# A minibinder against a chloramphenicol phosphotransferase-like protein

The binder covers a mixed surface on a chloramphenicol phosphotransferase-like protein from Actinomycetes. Helices and short strands present hydrophobic side chains among acidic and basic ones, and a neighboring loop offers backbone groups for hydrogen bonding. The 82-residue binder meets this surface with two helices.

Target sequence: MGEGAADGVRREPCEAARRRRCSERAGRRVVVDGAGFGGNPFRAWSRCLYCGAVMTQVIVLNGGSSSGKSGIARCLQAVLPDPWLALGTDTLVDAMPASMQTSDGGIEFAPDGEVSVGPEFRTLEAAWIEGIAAMARAGARVIVDEVFLGGAESQRRWQKALGDLGDLGVLWVGVRCDAAIAAGREVARGDRTIGMAASQADLVHEGVVYDLEVDTAHAESMECARTIAVHVR

Starting binder: PSEAETRRFYRAYMKAYLKAQKEMRKPSMKALRAFEKKLAKVSAKAKREDVLVAFYLRNRAIRKKYRPRFDKAEEKYERALA

Folding the sequences together gives this model.
């Protein structure tokens, strides 16, 4: 007799997609069985027509300094079929007034030359995050190269802004690198300051929830990017 | 340039590069030690993030201050090879 009970729960992530195939551009996809989807090249703006899966509009790469994120971002731009903007924390800081960036004359936020984080920095950071969400809503494909110095709290700020995307998808990627290897890369570059890699290697991942993780200690940037690209819809 | 000349230009480049690296290392290590001391005293998670952000910004400032020394060494080397 029928096996209806065994097939009665259509898990959105997996089973139906394997049977129907989505676009090969994103690699393997979950295809939901449905009338009207048989091979039609027409697509909804934010969803795959075959399975209702949300198309990826934002890729967030989170990892510590010297973890290889920028290399991965460049490789993603090369292998993904559509154009993707690569934006990051350094983009934000570079856009700030010189008084907030520290000129050649040093840092002047605190009396002893130490930098302190003020409410103006937090205001601009919040606006930056909202601006990226707005770019995504306008149709931009964005790779966010981030360092979650607050761990889960940093992620929650991004989730809040990106959660208003509605039908647009966010791919959360953890870029891990062993602390000793990242510190070694930092030193080997020669034109880098010391200590950021070690201070960030584990901390930026605390409490953060990812869709996938890549490890740059064991794979080069292109291999990591190809792994991520399989998950981009 | 000859192979001998190219090797000489590269050695001059490396000498200038290593000098710039050495000069930047002092403020970099000072910033790291100050950061470690501040981080060790912080108990609140929100305060910890602020210390990490300040250290990130301090390192960018140091790298930006010393970047021209690395660029000058590189530009001189590239001109010698042309």
């Amino acid at each position: 007799m029928g096996e209806g009970a065994a097939d009665g729960v259509r898990r959105e992530p997996c089973e139906a997609a394997r049977r129907r195939r989505c676009s090969e551009r994103a690699g393997r996809r979950v295809v939901v069985d449905g009338a009207g989807f048989g091979g039609n090249p027409f697509r909804a703006w934010s969803r795959c027509l075959y399975c209702g899966a949300v198309m990826t509009q934002v890729i967030v790469l989170n990892g510590g300094s010297s973890s290889g994120k920028s290399g991965i971002a460049r490789c993603l731009q090369a292998v993904l079929p559509d154009p993707w903007l690569a934006l990051g924390t350094d983009t934000l800081v570079d856009a700030m007034p010189a008084s907030m960036q520290t000129s050649d004359g040093g840092i002047e936020f605190a009396p002893d030359g130490e930098v302190s984080v003020g409410p103006e920095f937090r205001t601009l950071e919040a606006a930056w995050i909202e601006g990226i969400a707005a770019m995504a809503r306008a149709g931009a494909r964005v790779i966010v190269d981030e360092v979650f110095l607050g761990g889960a709290e940093s992620q929650r700020r991004w989730q809040k802004a990106l959660g208003d995307l509605g039908d647009l998808g966010v791919l959360w990627v953890g870029v891990r690198c062993d602390a000793a290897i990242a510190a070694g890369r930092e030193v080997a570059r020669g034109d880098r300051t010391i200590g950021m890699a070690a201070s960030q290697a584990d901390l930026v991942h605390e409490g953060v929830v990812y869709d996938l993780e890549v490890d740059t200690a064991h794979a080069e940037s292109m291999e990591c990017a190809r792994t991520i690209a399989v998950h981009v819809r | 340039p000859s192979e001998a000349e190219t090797r000489r230009f590269y050695r001059a480049y490396m000498k200038a590069y290593l000098k710039a690296q050495k000069e930047m290392r002092k403020p970099s290590m000072k910033a790291l030690r100050a950061f470690e001391k501040k981080l060790a005293k912080v108990s609140a998670k929100a305060k910890r993030e602020d210390v990490l952000v300040a250290f990130y910004l301090r390192n960018r400032a140091i790298r930006k201050k010393y970047r021209p020394r690395f660029d000058k060494a590189e530009e001189k080397y590239e001109r010698a090879l042309a």

All structures and outcomes here are inferred by computation, not observed in experiments. Each trial makes one or more swaps in the baseline, the best binder up to that point.

## The central contacts and their flanks

Trial 1 combines R25→I in helix 1 with Y56→T in helix 2. R25 rests against target I194, while Y56 lies among target T89, L149 and M196 and hydrogen-bonds to D90. The pair underperforms in silico. I25 has no stable partner, and T56 keeps only target M196. Threonine is probably too short to replace the ring and its hydroxyl, though either swap could contribute.

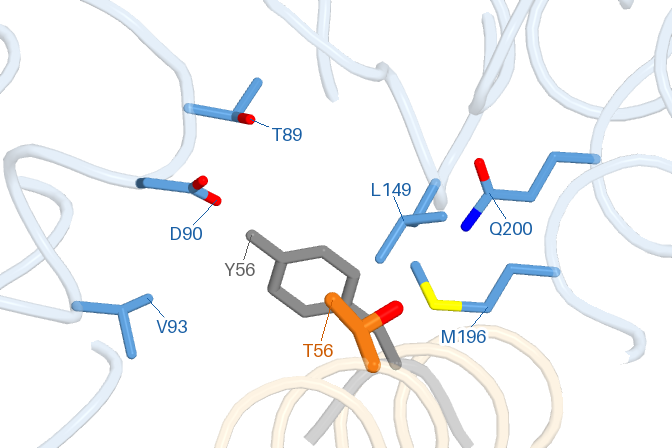
Y56→T, with the old side chain gray, the new one orange, and target residues including T89, D90, L149 and M196 blue. Each close-up shows one of several predicted models, with close polar atoms joined by dashes; some don't hold up in repeat predictions, and the text doesn't count them.

Trial 2 makes A31→V at a helix 1 position with no lasting target contact. The variant underperforms the baseline and cannot be placed reliably on the target. The contacts do not explain this, although β-branched valine generally suits helices less well than alanine.

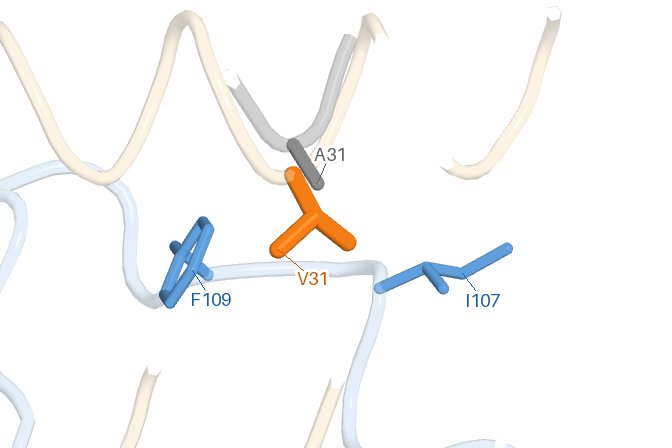
A31→V, shown with target I107 and F109.

Trial 3 joins L32→I, D50→E and V53→S. L32 touches target I194 and G195, D50 touches target V117 and pairs with R122, and V53 nestles against target V117, F121 and L149. In silico, the combination underperforms by a wide margin. Its placement is uncertain. A polar serine facing that hydrophobic patch is a plausible cause, but is not tested alone.

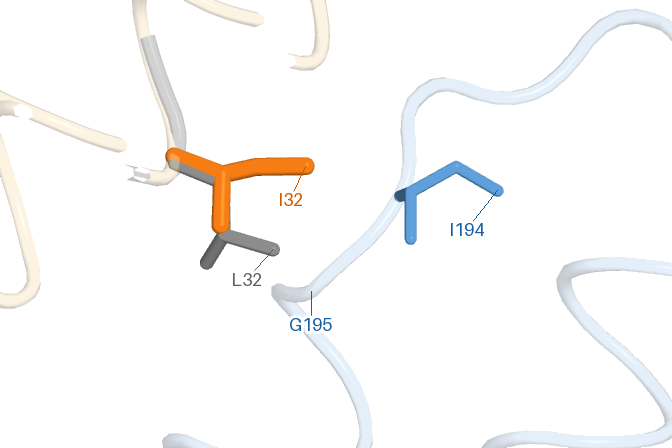
L32→I beside target I194 and G195, with the variant laid onto the baseline's pose.

Trial 4 pairs A54→K with Y56→F. A54 touches target V115, and Y56 supplies both ring packing and the hydrogen bond to target D90. This variant underperforms, with no dependable bound model. Phenylalanine cannot make that bond, and lysine brings a charge toward a nonpolar strand surface, so either might be responsible.

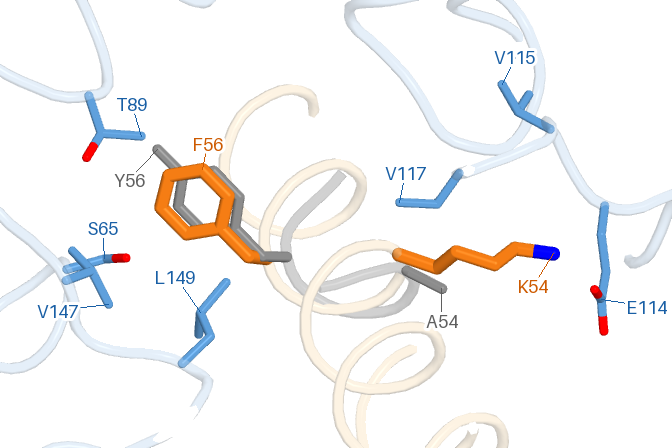
Y56→F and A54→K, with target residues including T89, E114, V115 and L149.

Trial 5 tests I62→V, shortening a helix 2 side chain that leans on target T193. The swap underperforms in silico, and its new contacts cannot be assigned. Lost reach or valine's weaker helix preference may account for it.

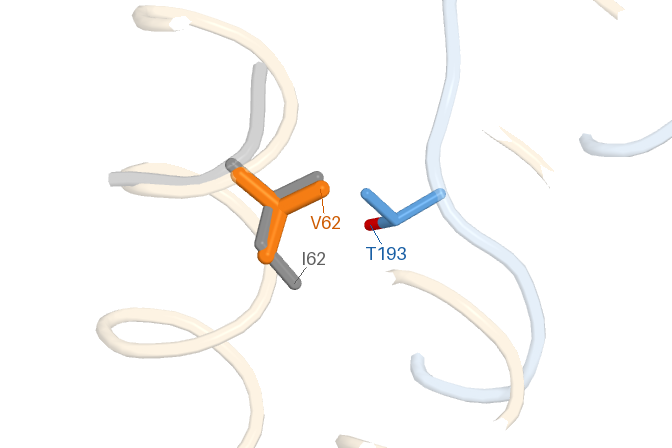
I62→V beside target T193, with the variant superimposed on the baseline's pose.

## The strand surface and the R189–G195 loop

Trial 6 makes A54→F, where the alanine touches only target V115. It outperforms the baseline by a large margin in silico and is carried forward. The ring spans target I107, F109 and V115. Binder K38 also gains contact with target V115 and a hydrogen bond to the G113 backbone, while binder K47 reaches target E114. Fuller coverage of the hydrophobic strands probably helps in this sequence context.

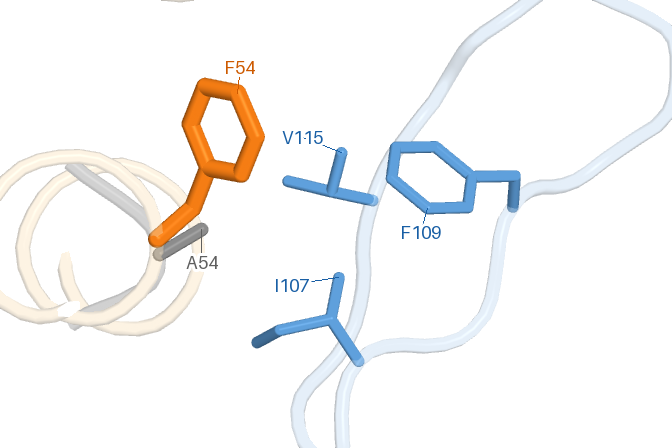
A54→F with target I107, F109 and V115.

Trial 7 combines Y17→F and R63→E. Y17 hydrogen-bonds to the backbone of target R189. R63 touches target R192 and T193 and hydrogen-bonds to the latter, but sits close to R192's like charge. The pair outperforms in silico, and both swaps join the baseline. F17 lies against target G190 and D191, while E63 keeps the arginine's partners and adds a bond to the target T193 backbone. Relief of charge repulsion is a reasonable explanation, though neither swap is isolated.

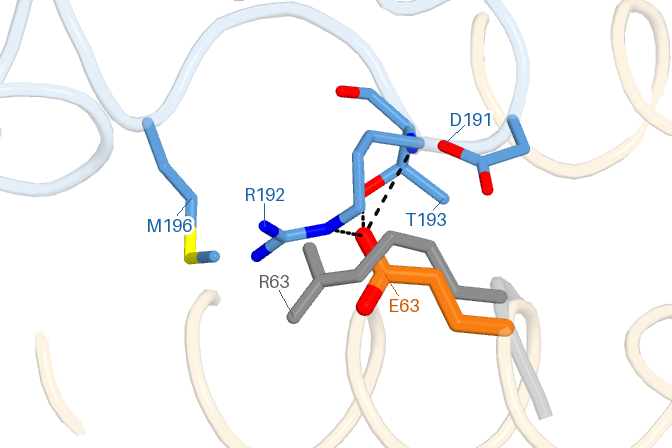
R63→E with target D191, R192, T193 and M196.

## Polar contacts along helix 2

Trial 8 brings together Y56→G, R58→E and F70→Y. Y56 now contacts target T89, V93, L149 and M196 and bonds to both the side chain and backbone of D90. R58 grazes target T102, S103 and D104, and F70 rests on target D191. The variant underperforms heavily, leaving no trustworthy pose. Glycine removes a well-connected side chain and tends to loosen helices, making it the likeliest of the three causes.

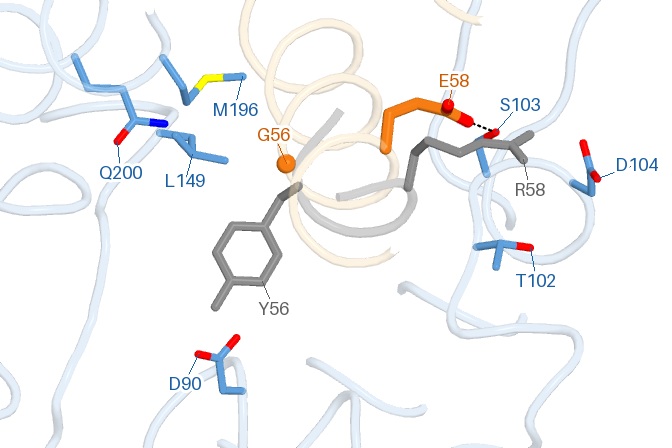
Y56→G and R58→E, with target residues including D90, S103, D104, L149 and M196.

Trial 9 makes F17→Y and E49→D. F17 covers target G190 and D191. E49 forms salt bridges with target R122 and R157 and touches L149 and G150, although the target's acidic E125 is nearby. In silico, this pair falls far below the baseline. Y17 regains its bond to the target R189 backbone, but D49 keeps only target G150. Aspartate has the same charge as glutamate yet apparently lacks the reach for either arginine. The reversion at position 17 may add to the cost.

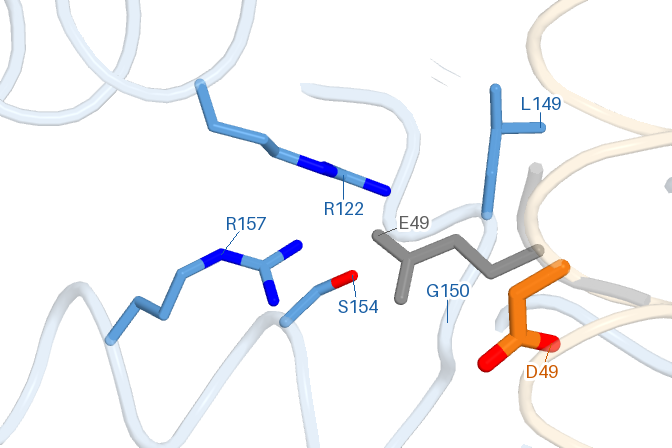
E49→D with target R122, L149, G150, S154 and R157.

Trial 10 tries R58→K, where the arginine only brushes target T102, S103 and D104. The variant performs about level with the baseline, which keeps R58. K58 settles against target S103, and small contacts come and go elsewhere. This peripheral position seems to accept either long, basic side chain.

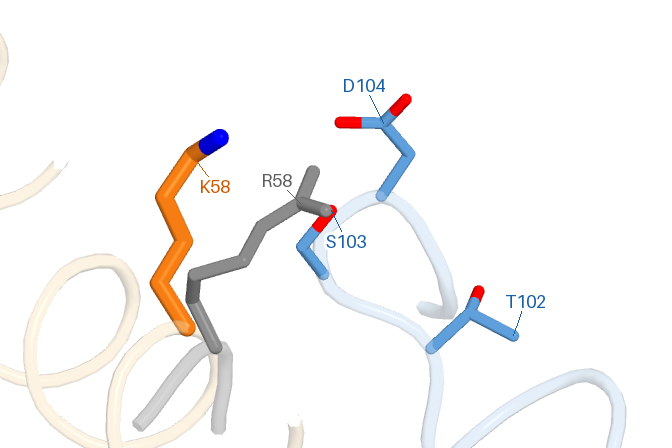
R58→K with target T102, S103 and D104.

Trial 11 couples N59→M with E63→R. Both original residues hydrogen-bond to target T193, with N59 also touching target M196 and E63 touching target R192. The result greatly underperforms in silico. The binder shifts: M59 holds no consistent contact, R63 merely skims target S65, and binder F17 and Q21 lose contacts with the loop. Earlier baselines hold their pose with R63, so losing N59's bond may be important, alone or together with the restored positive charge.

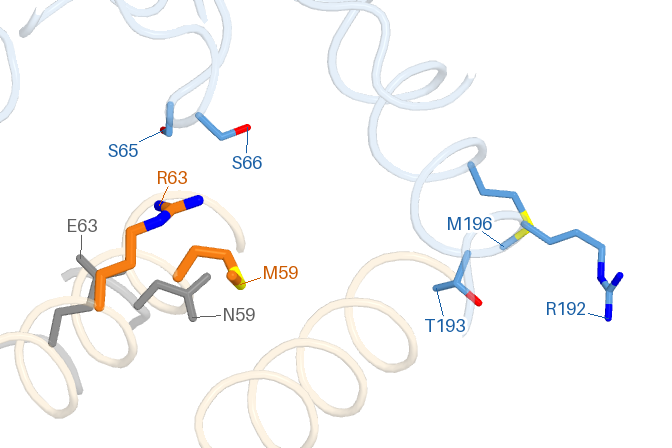
E63→R and N59→M with target S65, S66, R192, T193 and M196.

Trial 12 combines F17→Y, E49→T and R60→L. F17 sits on target G190 and D191, E49 bridges target R122 and R157, and R60 bridges target D90 and D94. Together the swaps underperform the baseline. Y17 bonds to the target R189 backbone, T49 touches only target G150, and L60 retains packing against target D90 and V93. Losing both sets of salt bridges is the likely cost, though the contacts do not explain why it is milder than in trial 9.

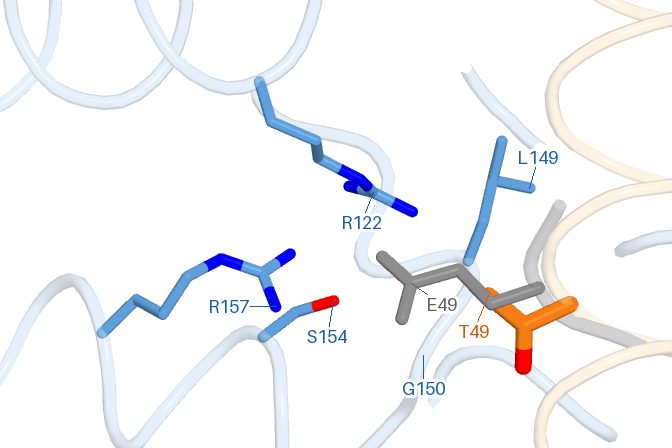
E49→T with target R122, L149, G150, S154 and R157.

## The L149–L203 patch and the rim

Trial 13 makes L32→F, K38→A and L52→N. L32 lightly contacts target I194 and G195, K38 lies across target F109 and V115, and L52 meets target L149 and L203. The combination underperforms sharply in silico, and its bound geometry is unresolved. Reduced nonpolar contact at positions 38 and 52, or crowding at 32, could be responsible.

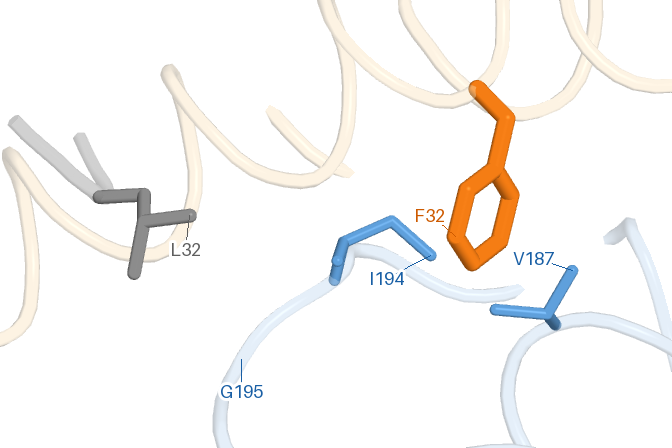
L32→F near target V187, I194 and G195, with the variant overlaid on the baseline's pose.

Trial 14 makes M29→Y, L52→H and F54→A. M29 has no persistent partner, L52 meets target L149 and L203, and F54 in this baseline contacts just target I107. The set outperforms in silico, and all three swaps are carried forward. Y29 reaches target I194, while H52 and A54 keep their predecessors' partners. Binder L32 gains firmer contact with target G195, although binder R48 loses its salt bridge to target E206. Added packing on the loop may explain the gain, but no swap can be credited alone. The ring at 54, so useful in trial 6, appears dispensable in this combination.

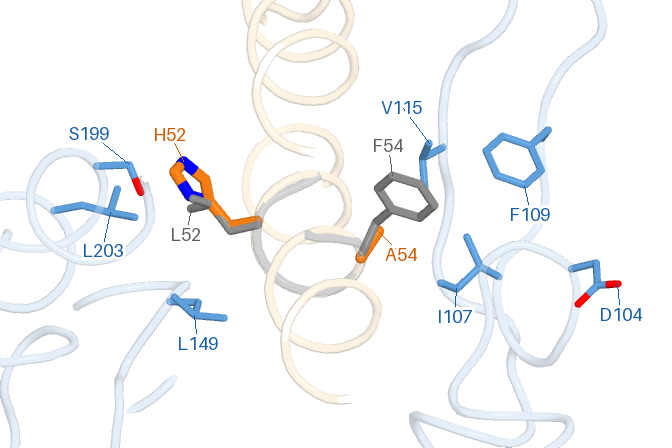
L52→H and F54→A, with target residues including I107, F109, V115, L149 and L203.

Trial 15 groups R58→W, A61→T and F70→V, whose original side chains touch target S103, Q101 and D191, respectively. The variant underperforms by a large margin in silico, and no reliable pose emerges. Two added β-branched residues may weaken helix 2, and tryptophan may be too bulky at the rim.

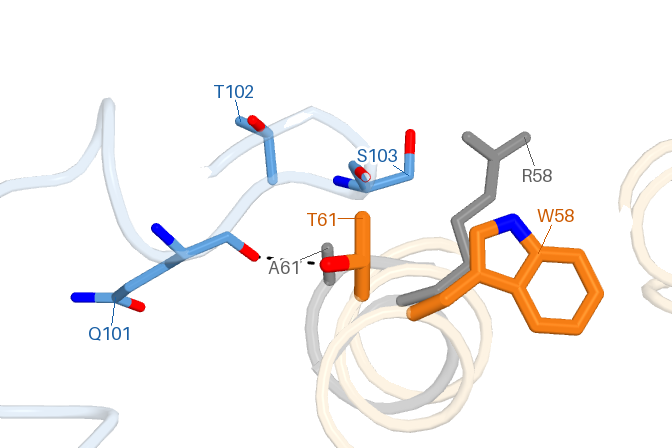
A61→T and R58→W with target Q101, T102 and S103.

## The interface as a whole

The best design is the one from trial 14, which far outperforms the start in silico. It carries Y17→F, M29→Y, L52→H and R63→E, with position 54 back at alanine.

Final binder: PSEAETRRFYRAYMKAFLKAQKEMRKPSYKALRAFEKKLAKVSAKAKREDVHVAFYLRNRAIEKKYRPRFDKAEEKYERALA

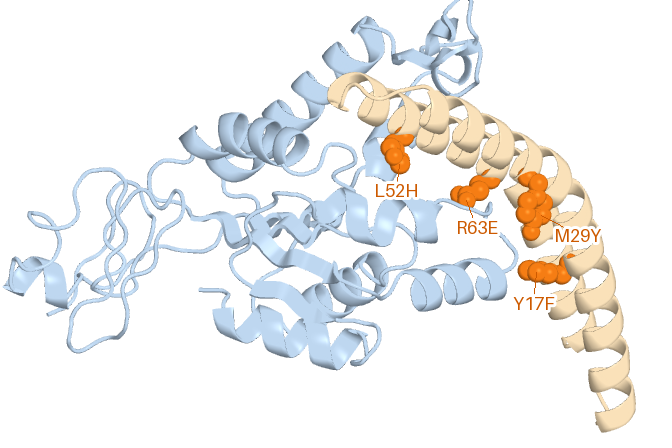
The final complex, with the target pale blue, the binder pale orange and side chains that differ from the start as orange spheres.

The predictions favor a hydrophobic center on helix 2 with matched charges on either side. Binder V53 and L57 cover the nonpolar surface around target F121, and Y56 combines aromatic packing with hydrogen bonding to target D90. Position 49 appears to need glutamate's charge and length to reach target R122 and R157, while arginine at 60 complements target D90 and D94.

Along the target's R189–G195 loop, the models favor aromatic residues at binder positions 17 and 29, with N59 and E63 hydrogen-bonding to target T193. There is some freedom elsewhere in the binder: leucine or histidine at 52, arginine or lysine at 58, and phenylalanine or alanine at 54, where the only direct comparison favors phenylalanine.

Most of these preferences come from grouped swaps and remain inferences. Single swaps argue against valine at binder positions 31 and 62. More tentatively, predicted binding is best preserved by not trimming Y56, making position 53 polar, shortening E49, neutralizing R60, replacing N59 with a nonpolar residue, or placing a positive charge beside target R192.